# Designing a Nanobody Against the Helices of Smc

An arginine, with a long stem to pack against and a charged tip for hydrogen bonding, stands out in this helical site on chromosome partition protein Smc from Candidatus Dojkabacteria. The binder is a 120-residue nanobody. All structures here are computed, and every change in binding is a prediction rather than a measurement.

Target sequence: MAGAPQIGQLKSEISSAEKQKGAVSNQRSELQKGISQMQDAISSIGSNITRLRSQLSGQIPPEARKQITDQLSKLNNQRKTLQLRLAKAREQLGQTSEAIKGISAGIAARKSALTRLTGQLTRMPMYNREMGTKKG

Starting nanobody: QVQLQESGGGLVQPGGSLRLSCAASGLTHPRMFPSWYRQAPGKERELVATTIGAGLVTQYADSVKGRFTISRDNAKNTVSLQMNSLKPEDTAVYYCNLLRYSRSGVEDYWGQGTQVTVSS

Backbone model:
């Protein structure tokens, strides 16, 4: 039969899980911001690649052509790097979403157990309401 | 104007630790992506670690995951790389990098590099 010590333990576990959920939720928010920033950077790189390629279709001096092709190579490498970071960030986002789901389920289960235990205590003949109540 | 200066490299034995630091003016700019790269002799420069957003979330190359930790201190404009359980294959020049983007393009800022040598 559970009593006041197990109620205290459940409350402590809920509080700890709420803190963990908050921390993972902050990570999720940071990931969402970073994903948006990387998407913006990839889009900007794409626009610059298109502009530079259109300049190659015209008549230009050989040194200007070399500058443009060098810049295109640099931009393509930067885009590839950001695309890999973005893919990883999306994977991390999924992982944080699954973690939040699991933590929330655990909190709900513990809250249900807490409700059952306090109900059991209020029905006991020897139960002192002071043991089972919190003054607000 | 962004300026980067790495420090903390050196010679260590396998299993040892080093902490690299990068003084990076402009680190707090919201369109900046700070990272550490490394380049071993005869190899291409590779991404080692990066931060996302305000630095709360990090990404690592698989070869260093669990051993290296990137951190940033926006108040001090520093990005650090704690390297633990070092292996000979970690021997490389390590570079601090800031990638900045705008409507006019994407800019890279690189430090001069700091040598890390892991040898018995």
């Amino acid at each position: 039969m559970a009593g006041a010590p197990q109620i205290g333990q459940l409350k402590s576990e809920i509080s700890s899980a709420e803190k963990q959920k908050g921390a993972v939720s902050n990570q999720r928010s940071e990931l969402q911001k970073g994903i948006s920033q990387m998407q913006d950077a990839i889009s900007s790189i794409g626009s610059n690649i298109t502009r530079l390629r259109s300049q190659l279709s015209g008549q230009i001096p050989p040194e200007a052509r070399k500058q443009i092709t060098d810049q295109l190579s640099k931009l393509n490498n930067q885009r590839k790097t950001l695309q890999l970071r973005l893919a990883k960030a999306r994977e991390q986002l999924g992982q944080t979403s699954e973690a939040i789901k699991g933590i929330s389920a655990g909190i709900a289960a513990r809250k249900s157990a807490l409700t059952r235990l306090t109900g059991q205590l209020t029905r006991m003949p020897m139960y002192n309401r002071e043991m089972g109540t919190k003054k607000g | 104007q962004v300026q980067l200066q790495e420090s903390g490299g050196g010679l260590v034995q396998p299993g040892g630790s080093l902490r690299l630091s990068c003084a990076a003016s402009g680190l707090t700019h919201p369109r900046m992506f700070p990272s550490w790269y490394r380049q071993a002799p005869g190899k291409e420069r590779e991404l080692v670690a990066t931060t996302i957003g305000a630095g709360l979330v990090t990404q690592y190359a698989d070869s260093v995951k669990g051993r290296f930790t990137i951190s940033r201190d926006n108040a001090k404009n520093t990005v650090s790389l704690q390297m633990n359980s070092l292996k000979p294959e970690d021997t490389a020049v390590y570079y601090c990098n800031l990638l900045r983007y705008s409507r006019s393009g994407v800019e890279d800022y690189w430090g001069q590099g700091t040598q890390v040598t892991v040898s018995s």

Numbering is sequential along each chain, not an antibody scheme. The arginine is target R85, which the nanobody initially meets with S35, Y37, L47, T50 and Q59. Each design mutates the parent, the best nanobody so far, and is compared with it.

## 1. G55V

What happens when valine replaces this CDR2 glycine?

Prediction: Computed binding goes down. G55 only grazes target E30, and the mutant has no reliable pose to explain the loss. The loop may need glycine's small size or backbone freedom.

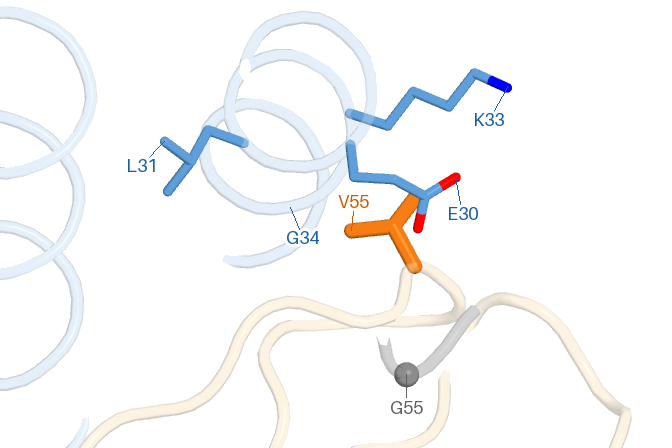
G55V laid onto the parent's pose near target E30, L31, K33 and G34, with the old side chain gray, the new orange and target residues blue. These views use one predicted model apiece and draw its polar contacts as dashes; the text goes by what most predictions agree on, which may be fewer bonds.

## 2. L56R and Y101L

How do an arginine in CDR2 and a leucine in CDR3 fare?

Prediction: The design comes out ahead and becomes the parent. L56 packs against target N26 and E30, whereas R56 meets E30 with packing, a salt bridge and a backbone hydrogen bond. L101 keeps tyrosine's packing on target Q37 and A41 but leaves D40. Pairing opposite charges plausibly helps, though neither mutation can be credited alone.

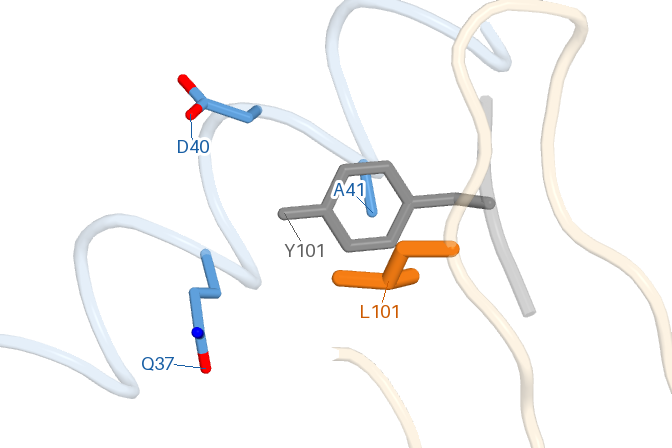
Y101L beside target Q37, D40 and A41.

## 3. I52G, R103M and D108S

What follows from changing I52 in CDR2 along with two charged CDR3 residues?

Prediction: Computed binding drops sharply, and no dependable pose emerges. In the parent, I52 lightly touches a largely nonpolar target patch including L31, M38 and A89, while R103 and D108 make only glancing contacts. Glycine might leave a cavity over that patch.

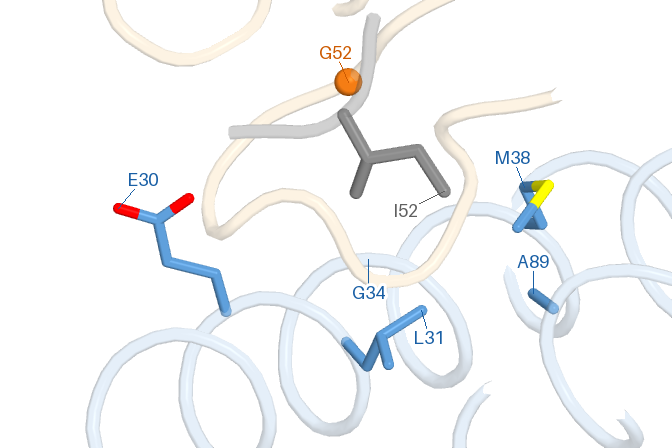
I52G laid onto the parent's pose near target E30, L31, G34, M38 and A89.

## 4. S35Q, N97Y and D108Y

What do larger side chains do at these CDR1 and CDR3 positions?

Prediction: The design falls far behind in the prediction. In the parent, S35 hydrogen-bonds to target R85, N97 brushes it, and D108 skims target K74 and Q78. Crowding around R85 is possible, but the mutant's placement is too uncertain to tell.

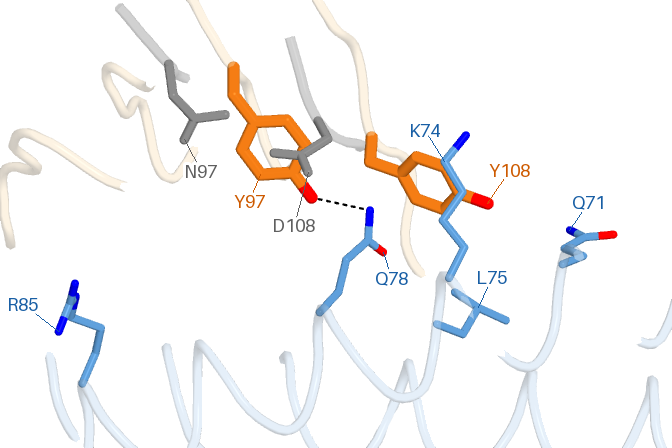
D108Y and N97Y with target K74, L75, Q78 and R85.

## 5. S35E and G105I

How does a glutamate facing target R85 work alongside an isoleucine in CDR3?

Prediction: The pair is predicted to diminish binding greatly. E35 replaces serine's hydrogen bond with packing and a salt bridge to R85, and binder Y37 loses its hydrogen bond to that arginine while T50 gains one. I105, like the glycine, only brushes target S44. Disturbance around R85 or a strained CDR3 could be responsible, so a new salt bridge guarantees nothing.

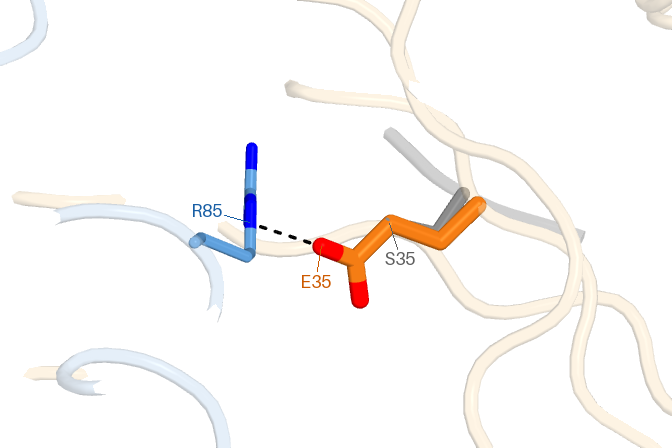
S35E beside target R85.

## 6. G55S, R56S and D108G

What is the effect of two CDR2 serines and a CDR3 glycine?

Prediction: Computed binding goes down. S55 gains packing on target E30, but S56 gives up the arginine's hold there, and binder V57 slips off target Q27. G108 hardly reaches target Q78. Losing G55 may matter, as in design 1, but the mutations cannot be separated.

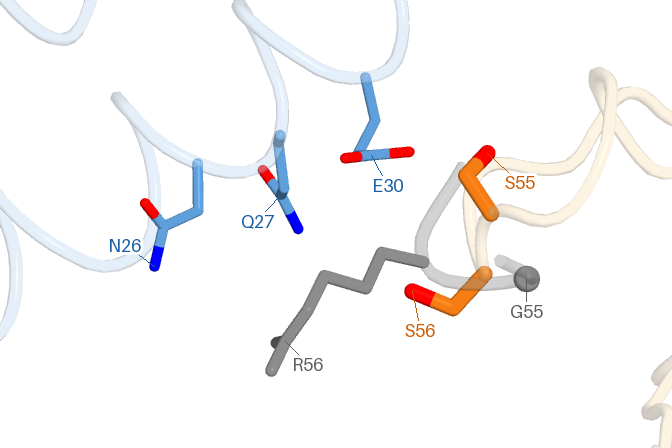
R56S and G55S near target N26, Q27 and E30.

## 7. M32Y, R56I and T58S

Where does one CDR1 mutation combined with two in CDR2 lead?

Prediction: Computed binding stays about level, and the parent is kept. I56 trades the salt bridge for packing on target Q27 and E30. S58 preserves the backbone hydrogen bond to target Q92, and position 32 has no lasting contact either way. The salt bridge appears replaceable in this combination.

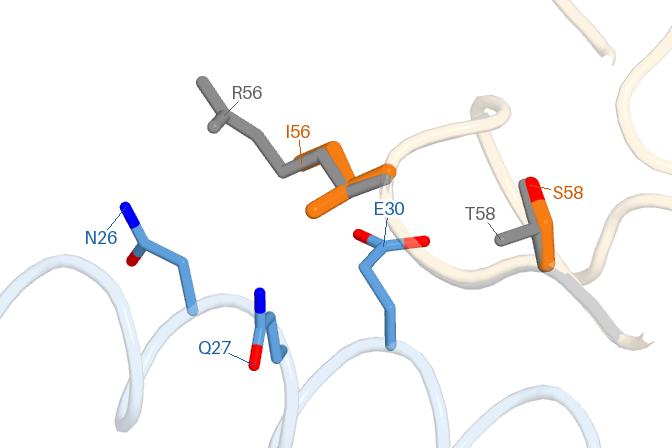
R56I and T58S, with target N26, Q27 and E30.

## 8. T58A

What happens when this CDR2 threonine becomes alanine?

Prediction: The mutation is predicted to boost binding and is carried forward. The hydrogen bond to target Q92 survives because it uses the binder's backbone. Binder I52 now packs on target L31 and binder A54 gains a backbone hydrogen bond to target E30, while binder Y60 loses one to target K88. A smaller side chain may let CDR2 settle more favorably.

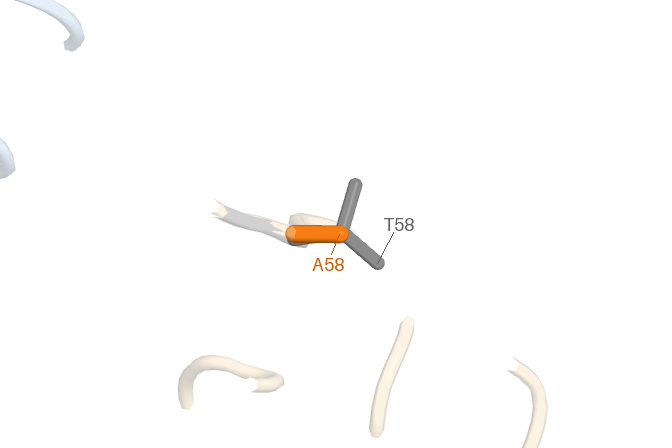
T58A, with no target residue close enough to draw.

## 9. R56I, G105Q and D108Y

How does isoleucine at 56 fare with two larger CDR3 residues?

Prediction: Computed binding plunges, with no trustworthy pose. R56I removes the salt bridge to target E30, while G105 and D108 sit lightly against target S44, N48 and Q78 in the parent. Since design 7 tolerates R56I, suspicion falls on the CDR3 mutations.

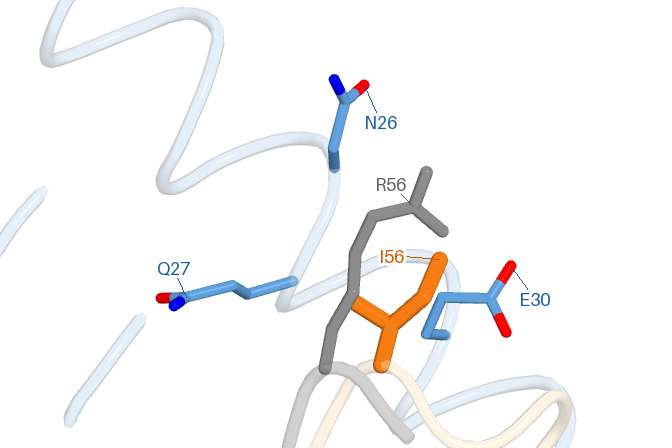
R56I near target N26, Q27 and E30.

## 10. D108E

Does lengthening this CDR3 acid by one carbon matter?

Prediction: Computed binding goes up, making this the parent. Aspartate only grazes target Q78, whereas glutamate hydrogen-bonds to it. Binder S104 also gains a backbone hydrogen bond to target S44, though binder L99 loosens from target L82. With the charge unchanged, extra reach is the likely benefit.

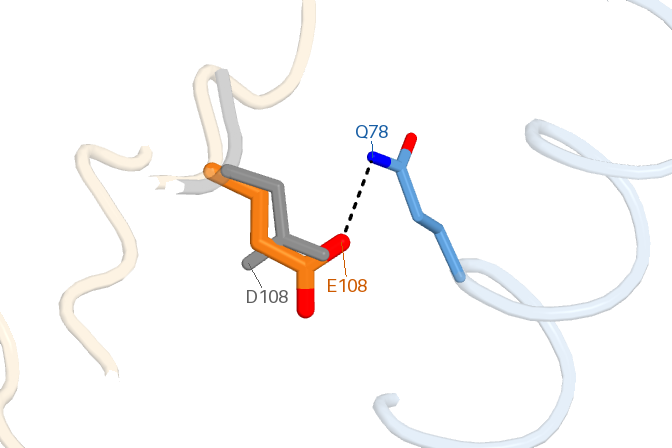
D108E beside target Q78.

## 11. G53Y and V106A

What comes of enlarging a CDR2 residue while shrinking one in CDR3?

Prediction: The design roughly ties with the parent and is not retained. Y53 packs on target E30, K33 and Q37, where glycine just brushes E30. A106 exchanges valine's packing on target I45 and Q78 for a backbone hydrogen bond to Q78, and binder S104 and G105 lose theirs to target S44. Gains and losses may cancel.

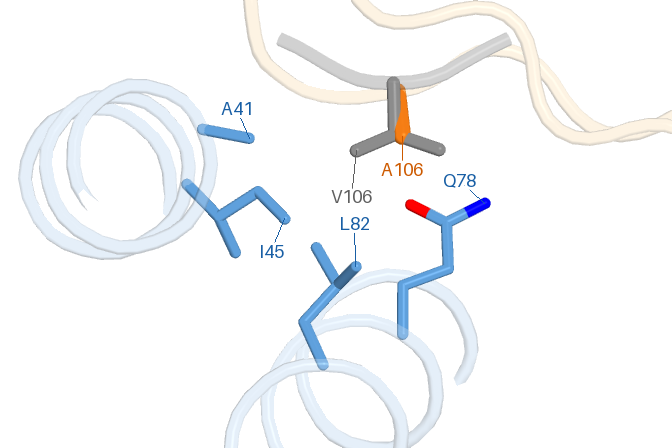
V106A among target A41, I45, Q78 and L82.

## 12. L99M, S102G and S104R

How does this set of CDR3 mutations fare?

Prediction: It comes out ahead in the prediction and becomes the parent. M99 packs on target L82, which leucine only skims, perhaps because methionine is longer and more flexible. R104 keeps the backbone hydrogen bond to target S44 and adds one to target N48, while G102 makes only faint contact. No single mutation can claim the gain.

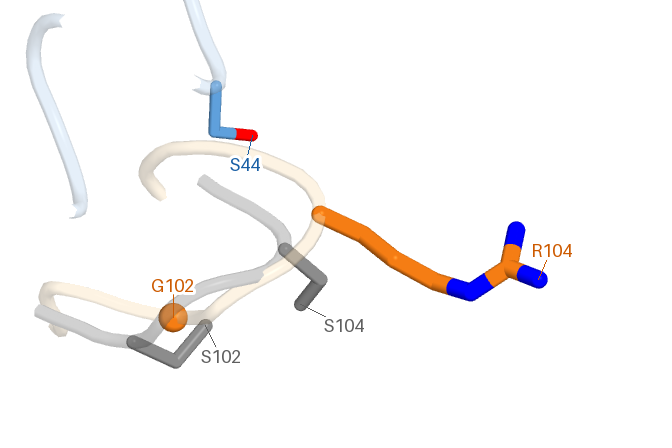
S104R and S102G near target S44.

## 13. Q59R and R103K

What do arginine at 59 in CDR2 and lysine at 103 in CDR3 bring?

Prediction: They are predicted to diminish binding severely. Q59 hydrogen-bonds to target Q92 and the backbone of target R85. R59 loses these bonds and puts a positive charge beside target K88. Position 103 has little contact to lose, so Q59R is the likelier cause.

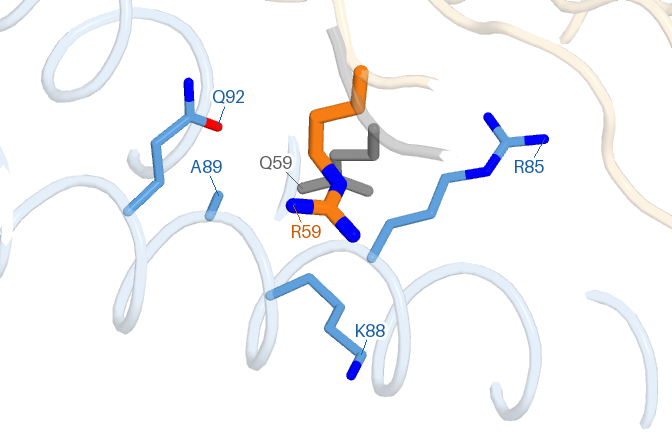
Q59R among target R85, K88, A89 and Q92.

## 14. G102H

What happens when histidine replaces this CDR3 glycine?

Prediction: Computed binding is essentially unchanged, and the parent stays. Glycine brushes target A41 and S44, and histidine only A41, suggesting that the ring finds little to engage.

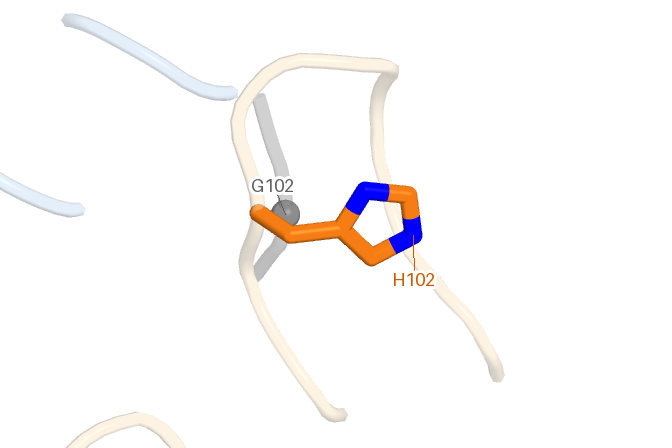
G102H, with no target residue near enough to show.

## 15. R56S

How does serine at 56 do on its own?

Prediction: Computed binding holds about steady, so R56 remains. Serine gives up packing on target N26 and E30 and the salt bridge to E30, leaving only faint contact. The salt bridge therefore seems dispensable, which points toward G55S or D108G as the trouble in design 6.

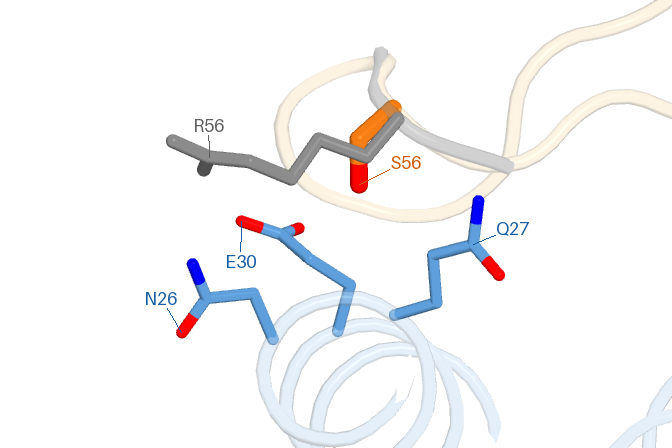
R56S near target N26, Q27 and E30.

## 16. L101S

What does a small polar residue do at this CDR3 position?

Prediction: The design is about even with the parent, which is kept. Leucine packs on target Q37, M38, A41 and L82, while serine just grazes Q37 and A41. A new backbone hydrogen bond from binder G102 to target S44 may compensate.

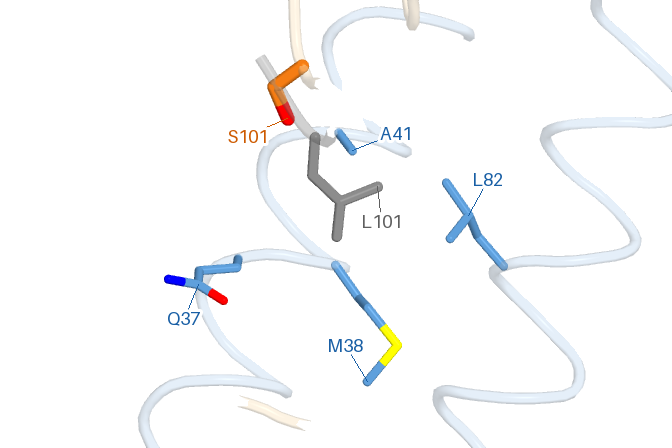
L101S with target Q37, M38, A41 and L82.

## 17. I52Q, G55R and G105A

What follows from replacing I52 and two loop glycines?

Prediction: The design comes out behind in the prediction. Polar Q52 loses isoleucine's packing on target L31, R55 finds no stable partner, and A105 loses the backbone hydrogen bond to target S44. Binder Q59 also lets go of target Q92. Any of these could contribute.

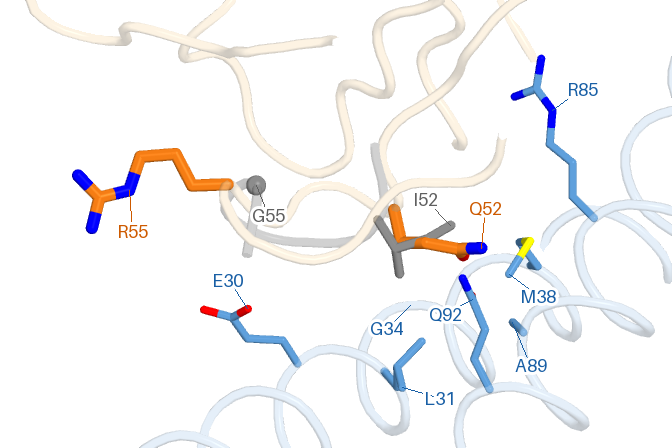
I52Q and G55R near target E30, L31, G34 and M38.

## 18. R103L

Does swapping this CDR3 arginine for leucine matter?

Prediction: Computed binding hardly moves, and the parent stands. Arginine only brushes target S44, and leucine makes no lasting contact. Neighboring binder residues gain packing while G105 loses its hydrogen bond to target S44, so position 103 itself seems to contribute little.

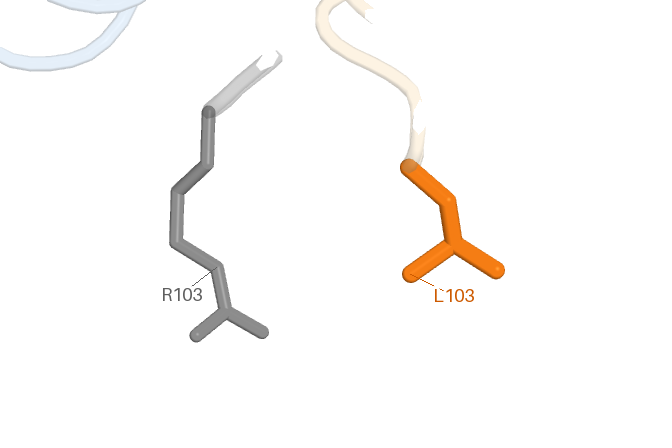
R103L, with the old binder laid onto the new pose and no target residue close enough to draw.

## What this target wants

The best nanobody is design 12, carrying L56R, T58A, L99M, Y101L, S102G, S104R and D108E. It comes out far ahead of the start in the prediction, with a confidently modelled interface.

Final nanobody: QVQLQESGGGLVQPGGSLRLSCAASGLTHPRMFPSWYRQAPGKERELVATTIGAGRVAQYADSVKGRFTISRDNAKNTVSLQMNSLKPEDTAVYYCNLMRLGRRGVEEYWGQGTQVTVSS

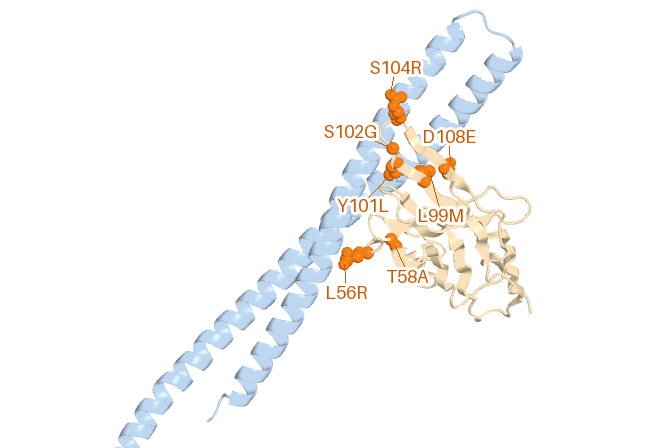
The final complex, with the target pale blue, the binder pale orange and side chains that differ from the start as orange spheres.

The predictions favor keeping the binder's cradle around target R85: hydrogen bonds from S35 and Y37, packing from L47 and T50, and a neutral Q59 that also reaches target Q92. Nonpolar binder residues cover the helices, with F33 on target M38, I52 and V57 on L31, M99 on L82 and V106 on I45.

The clearest individual gains in computed binding come from a small alanine at binder position 58 and a glutamate at 108 long enough to reach target Q78. Binder positions 56, 101, 102 and 103 tolerate the single substitutions tried.

The predictions argue against replacing binder G55. They also caution against enlarging S35 or G105, making I52 tiny or polar, and placing a positive charge at 59 beside target K88, though those mutations appear only in combinations.